# Shaping a minibinder against a bacterial HIT protein

The target is a bacterial histidine triad (HIT) protein.

Target sequence: MSSVPSTAFRLHPQLHEDTIHLGDFPLCQLLLLKNATLPWYILVPMLPGLREIHDLSRAHQHQLVDESSQLAMLMQQLHSPSKLNIAALGNMVPQLHLHHIARYESDPAWPGPVWGNLPAAAYDEAALEQLVERLHAHMPAFFTFARPWER

Starting binder: MTVEEVFREQVAFLRDKMIEYGVPESEITGIDEDKLRRDIARAMREGIVQSIQNLYREIVNIIVENLDDAEPKVDLRIAVMEYMDRHLQ

Modelled complex:
Amino acid sequence: MSSVPSTAFRLHPQLHEDTIHLGDFPLCQLLLLKNATLPWYILVPMLPGLREIHDLSRAHQHQLVDESSQLAMLMQQLHSPSKLNIAALGNMVPQLHLHHIARYESDPAWPGPVWGNLPAAAYDEAALEQLVERLHAHMPAFFTFARPWER
Amino acid sequence: MTVEEVFREQVAFLRDKMIEYGVPESEITGIDEDKLRRDIARAMREGIVQSIQNLYREIVNIIVENLDDAEPKVDLRIAVMEYMDRHLQ
């Protein structure tokens, strides 16, 4: 990390490696974790130097909650979870990122947290394409799909 | 196009057809301009609004690509989203 704060946003390399970029809300990138065991999304506010939610201005905190809520409603519609788990865990990746995880009473980690308790499972190309097609039917107008998911 | 721009184009079209068919302007009493503007706005919301929202999103994305600083990019996108929610829903 630079010793002088940058005004540009850069996604942490570990998040970049572990996820697929689906697109952007006005404040947050929407990422999909590369583990198909559960629908697991991550929102990352596109502002530099953020470690905690309180580093955001009050207005940006409200926007984060709005975008998190929109994602949560989408996840209910697409994935029918028993519960959502929403958390900001940043001991390994300190850049502020907010997990959104669809949980099922039948999932491998229930009722515990998913960290350290899920098997590895790759997404295949057909599953990703189907997910993106469903996203296109449901995302709000101001969401911008990343390449290659553009229509 | 704005509601007012669409409105003016439709009025001009009507006036041209009146001239073409020889209809006296006096027989076009009672045109409710407020109602016509409301009808245009409704059509824009129900079918054209999505195209206008897509256009605003694309214009904003082009503008932000020319900005280096993250906060103005984010804030412009938020402002346009709020505008669309307030005026184009």
């Amino acid at each position: 990390m630079s010793s002088v704060p940058s005004t540009a946003f850069r996604l942490h390399p570990q998040l970049h490696e572990d996820t697929i970029h689906l697109g952007d809300f006005p404040l947050c990138q929407l990422l999909l974790l590369k583990n198909a065991t559960l629908p697991w999304y991550i929102l990352v506010p596109m502002l530099p130097g953020l470690r905690e939610i309180h580093d955001l201005s009050r207005a940006h905190q409200h926007q984060l909650v709005d975008e998190s809520s929109q994602l949560a409603m989408l996840m209910q519609q697409l994935h029918s979870p028993s519960k959502l788990n929403i958390a900001a865990l940043g001991n390994m990746v300190p850049q502020l990122h907010l997990h959104h995880i669809a949980r099922y009473e039948s999932d491998p980690a229930w009722p515990g947290p998913v960290w350290g308790n899920l098997p590895a499972a790759a997404y295949d190309e057909a599953a990703l394409e189907q997910l993106v097609e469903r996203l296109h039917a449901h995302m709000p107008a101001f969401f911008t799909f990343a390449r290659p998911w553009e229509r | 196009m704005t509601v007012e721009e669409v409105f003016r184009e439709q009025v001009a079209f009507l006036r041209d057809k009146m001239i073409e068919y020889g209809v006296p302007e006096s027989e076009i009493t009672g045109i409710d301009e407020d109602k016509l503007r409301r009808d245009i706005a409704r059509a824009m919301r129900e079918g054209i609004v999505q195209s206008i929202q897509n256009l605003y999103r694309e214009i904003v994305n082009i503008i932000v690509e020319n900005l280096d600083d993250a906060e103005p990019k984010v804030d412009l996108r938020i402002a346009v989203m709020e505008y669309m929610d307030r005026h184009l829903q």

Every structure and binding outcome here is a computer prediction, not a measurement.

## Along the binder's fifth helix

How does A70V affect the bound state? The binder's A70 shares a backbone hydrogen bond with the target's T7 and nestles against A8, F9 and L47. The predicted complex is greatly destabilised. The variant cannot be placed reliably, perhaps because branched valine crowds a spot that fits alanine.

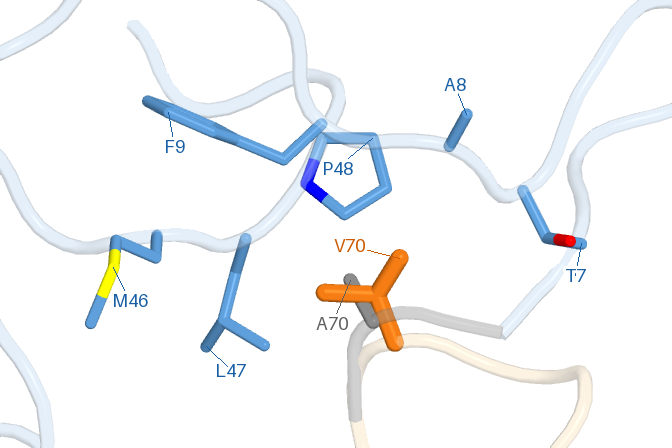
A70V beside target T7, A8, F9 and L47, with the old side chain gray, the new one orange and target residues blue. Dashes in these pictures mark polar contacts in a single prediction; only those that persist from model to model count as bonds in the text.

How does D75I alter recognition, given that D75 hydrogen-bonds to the target's H60? Predicted recognition worsens. Isoleucine finds no lasting partner, and the binder's Q53 leaves target A141. The histidine probably favors a polar neighbor.

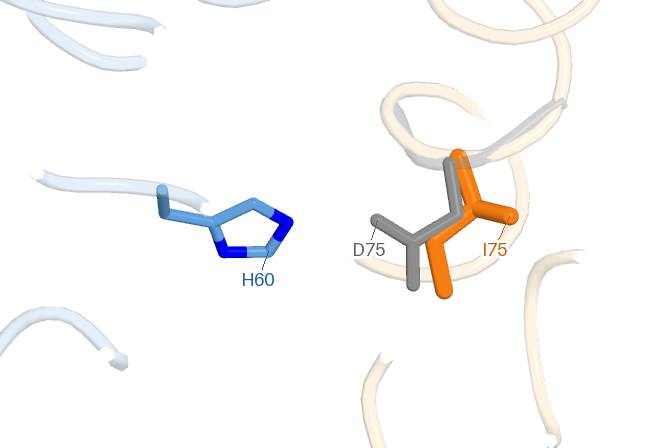
D75I beside target H60.

## Around the target's A141 and P26

Could Q50A/R57L cost the binder some grip? Q50 only grazes target A141, while R57 hydrogen-bonds to that residue's backbone and lies against F142 and T144. No, the predicted grip stays about the same. A50 sits clear and Q53 loses its contact, but L57 rests on A141 and F142. Nonpolar contact may make up for the missing hydrogen bond. The starting design remains the baseline.

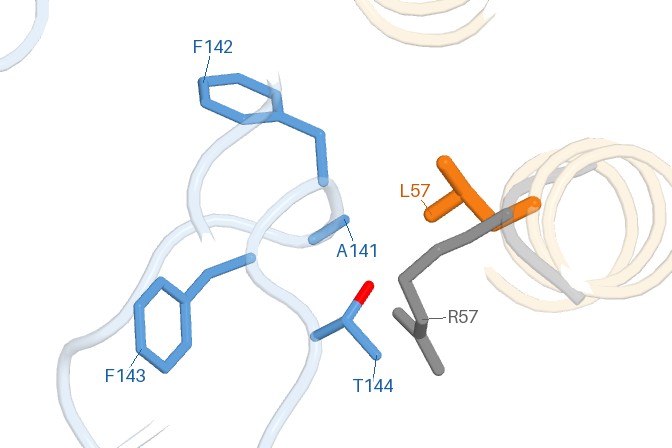
R57L beside target A141 through T144.

Does R77M/I78A strengthen the binder's hold, with R77 resting on target P26 and I78 on Q63? No, predicted binding gets much weaker, and no trustworthy complex emerges. Losing a charge or shrinking a contact residue could each be responsible.

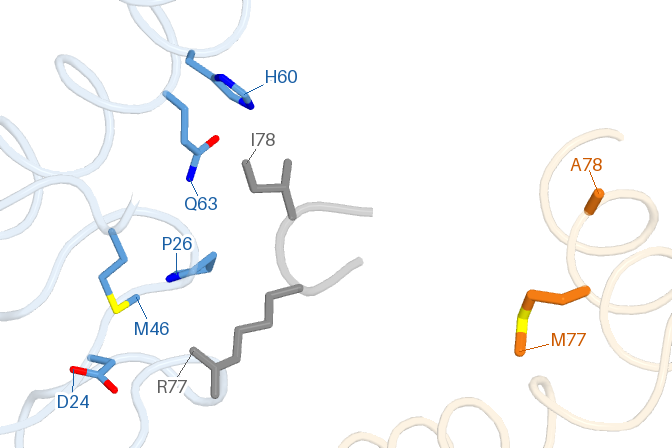
R77M/I78A near target P26 and Q63, with the variant overlaid on the earlier pose.

Is binding stronger or weaker with Q53E/R77K, where Q53 touches target A141 and R77 touches P26? Much stronger, the prediction says. Both new residues keep those partners, and the binder's Y56 now meets F142. The helices may settle more snugly, though neither mutation can take the credit alone. This variant becomes the baseline.

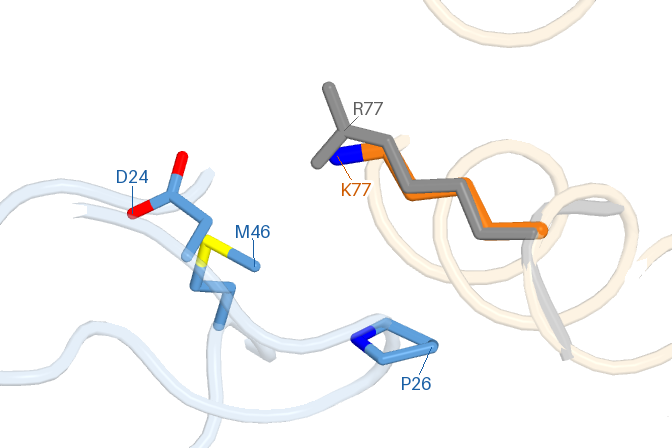
R77K near target D24, P26 and M46.

What does M44K/E53R do to the bound state? M44 has no regular target partner, and E53 lies against A141. The modelled complex is destabilised. K44 stays off the target, while R53 hydrogen-bonds to the backbones of M139 and P140 and touches M139, A141 and F145. The binder's I52 and D85 also gain contacts. However, R57 loses its bond to A141 and its contact with F142, and the binder's N61 loses its bond to T144. The new arrangement seems a poor trade.

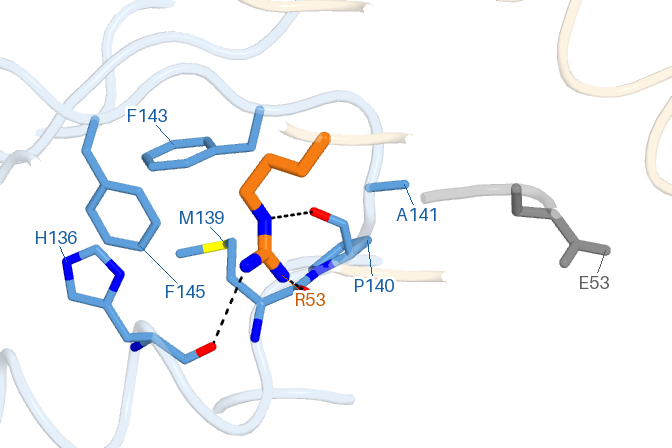
E53R near target M139, P140, A141 and F145, with the old binder overlaid on the new pose.

How does E58N/K77I change recognition? E58 has no consistent contact, and K77 leans on target P26. Predicted recognition worsens sharply. N58 remains unengaged and I77 still reaches P26, but R57 and N61 lose the same interactions as in the previous step. Either mutation might shift how the helices sit.

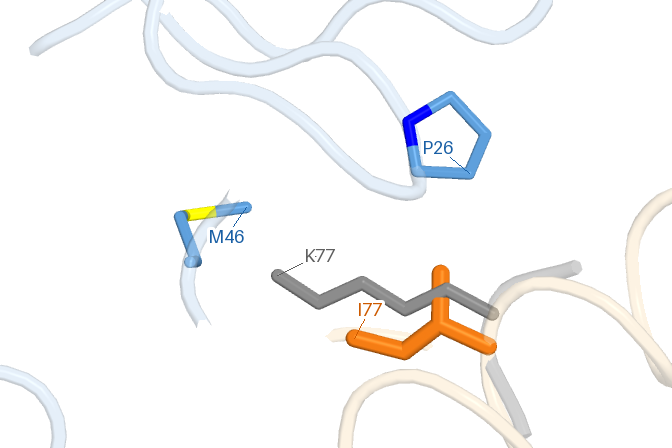
K77I beside target P26 and M46.

## Beside the target's F142

Could E53R/M81Q loosen the grip? E53 touches target A141, and M81 lies against both P26 and F142. Yes, the computed grip loosens greatly. Both replacements keep the same neighbors, so the contacts alone do not explain the loss.

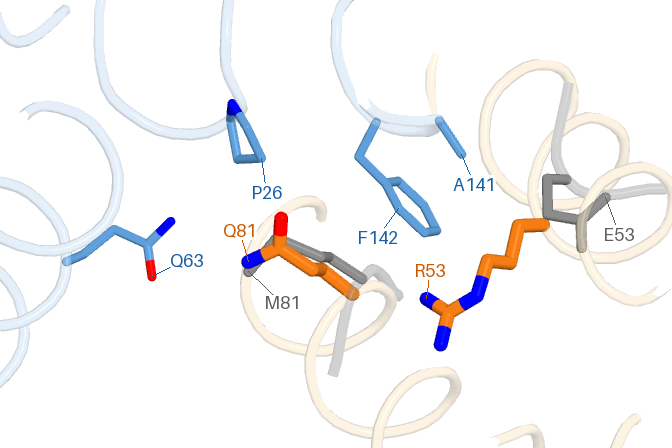
E53R/M81Q near target P26, Q63, A141 and F142.

Does V49R/M81Q strengthen the hold? This step pairs the same change beside P26 and F142 with one at V49, a loop residue without a stable target contact. No, predicted binding gets far weaker. R49 finds no partner and Q81 keeps both rings as neighbors. Suspicion falls on the shared glutamine.

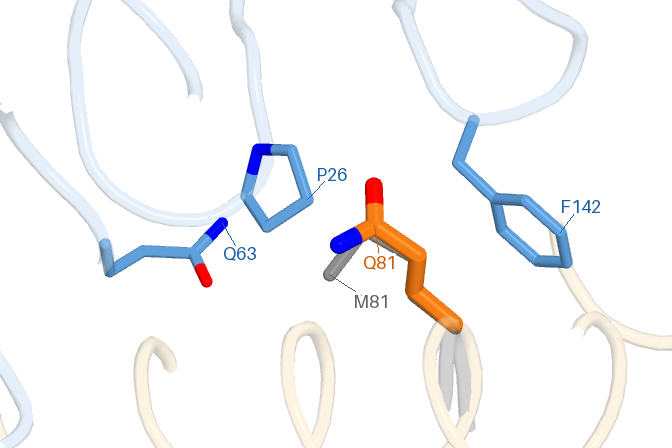
M81Q near target P26, Q63 and F142.

Stronger or weaker, then, when M81Q alone replaces the methionine against P26 and F142? Far weaker, by prediction. Q81 still touches both and adds a hydrogen bond to target Q63, but the binder's R57 and V80 leave F142, and N61 loses its bond to T144. A polar amide probably suits these nonpolar rings poorly, even with an extra hydrogen bond.

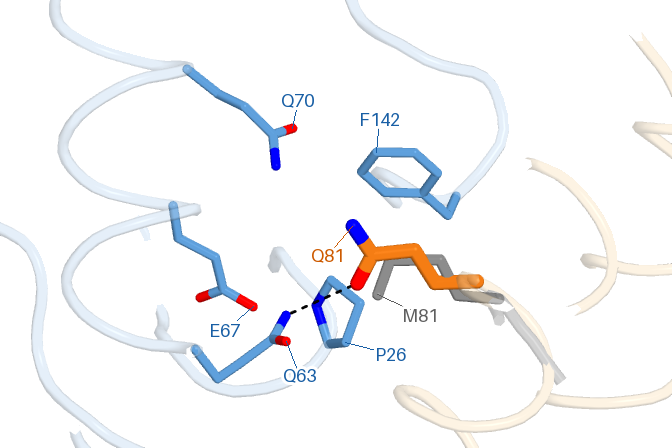
M81Q with target P26, Q63, E67, Q70 and F142.

How does the bound state respond to E53R alone, replacing the glutamate against target A141? It is predicted to be heavily destabilised. R53 still touches A141, so contacts offer little explanation. Reversed charge or added bulk may be the cause, and either half of E53R/M81Q is evidently costly by itself.

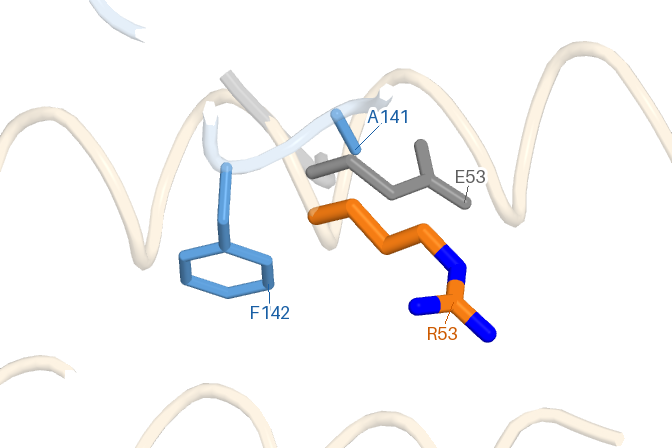
E53R beside target A141 and F142.

How does I48A/K77E alter recognition? I48 has no firm contact, while K77 rests on target P26. Modelled recognition becomes much worse. The binder docks differently, with neither new residue engaging the target. Glutamate might be unwelcome near the target's acidic D24, but I48A could also contribute.

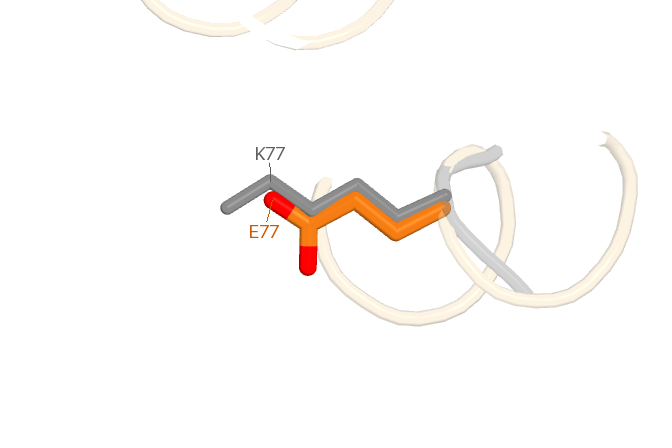
K77E, with the old binder overlaid on the new pose and no target residue close enough to draw.

Could K77F/V80K cost some grip, when K77 meets target P26 and V80 meets F142? Yes, the predicted grip loosens severely, leaving the binder's placement uncertain. A bulky ring at 77 may not fit, and a charge at 80 may disrupt nonpolar contact.

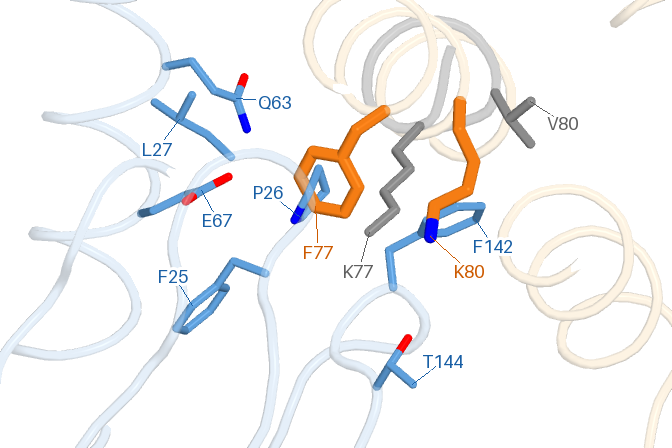
K77F/V80K near target P26 and F142, with the variant overlaid on the earlier pose.

Does M81I, a nonpolar swap against P26 and F142, strengthen the hold? No, computed binding gets much weaker. I81 reaches both rings, but N61 loses its bond to T144 and the binder's V74 leaves target M46. Since glutamine also fares badly, the site seems to need methionine's flexible, unbranched shape as well as its greasiness.

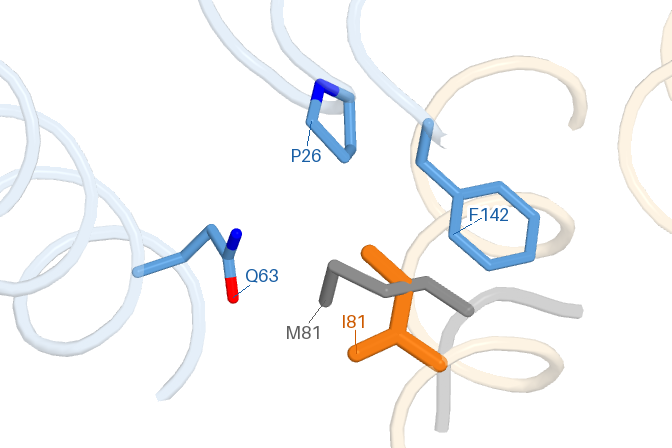
M81I near target P26, Q63 and F142.

Is binding stronger or weaker with D68I/V80K, where D68 skims target A8 and V80 touches F142? The prediction is far weaker, with no dependable docking. Both variants carrying V80K behave this way, which suggests lysine is unsuitable beside F142, although it is never tried alone.

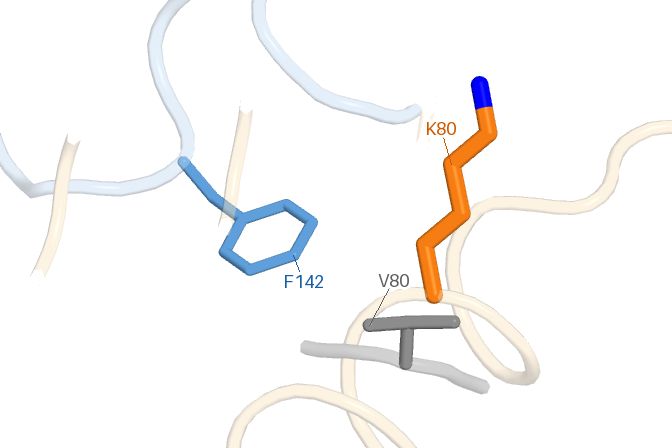
V80K beside target F142, with the variant overlaid on the earlier pose.

## The fourth helix and its neighboring loop

What is the effect of I59V on the bound state, given that I59 makes no sustained contact with the target? The predicted complex is stabilised. V59 stays off the target too, so contacts do not account for the gain. The smaller side chain might adjust how the binder's own helices fit together. This becomes the new baseline.

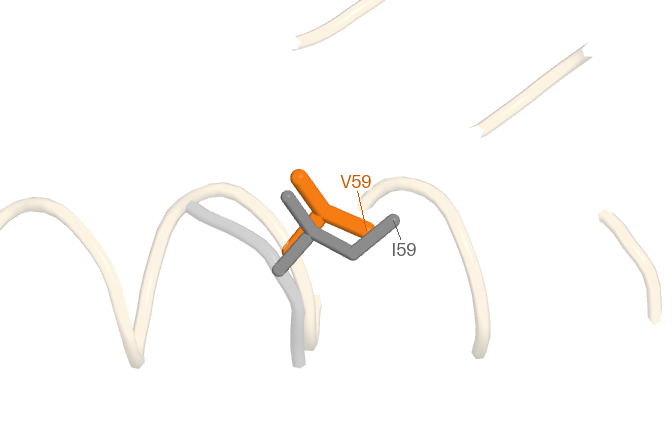
I59V, with no target residue close enough to draw.

How does I48T/E58A affect recognition? In this baseline, I48 brushes target E150 and R151, and E58 brushes T144. Predicted recognition is essentially unchanged. Neither replacement engages the target. The binder's V49 and I52 pick up A141, and I52 also reaches F142, while R57 loses F142 and its bonds to the backbones of A141 and F143. These shifts may cancel out, and the baseline stays.

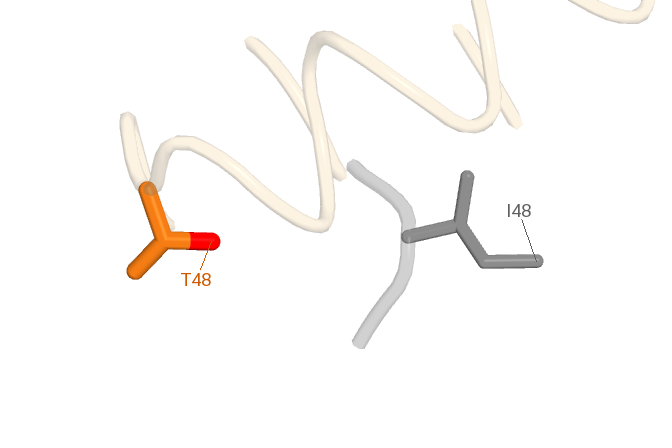
I48T, with the old binder overlaid on the new pose and no target residue close enough to draw.

## What this target wants

The best design carries Q53E/I59V/R77K. It has a confidently modelled interface and is predicted to bind far better than the starting design.

Its sequence: MTVEEVFREQVAFLRDKMIEYGVPESEITGIDEDKLRRDIARAMREGIVQSIENLYREVVNIIVENLDDAEPKVDLKIAVMEYMDRHLQ

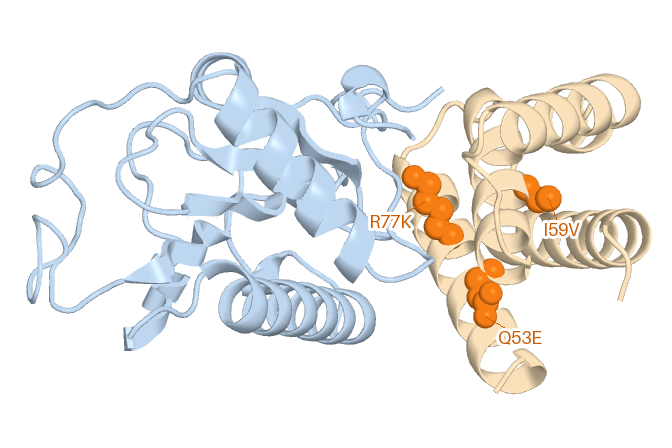
The whole final complex, with the target pale blue, the binder pale orange and the changed side chains as orange spheres.

The predictions favor a close, largely nonpolar fit around the target's F142, supplied by the binder's Y56, V80, M81 and M84. Methionine at 81, which also covers P26, is clearly preferred to glutamine or isoleucine. Lysine at 80 looks risky.

Along the fifth helix, they favor a small alanine at 70 against the target's T7 to F9, and an aspartate at 75 to bond with H60. The binder's D69, E71, V74 and I78 fill out this face, with V74 covering target L27, M46 and L47.

The favored pairing is glutamate at 53 with lysine at 77, backed by valine at 59. Arginine at 53 is one to avoid. Every variant that removes the positive charge at 77 is predicted to bind much worse, though each carries a second mutation. The binder's R57 and N61 hydrogen-bond to the target's A141 to T144 stretch. Leucine at 57 is tolerated alongside Q50A, but the N61 bond disappears in several weaker variants and looks worth preserving, even where a mutation offers new hydrogen bonds elsewhere.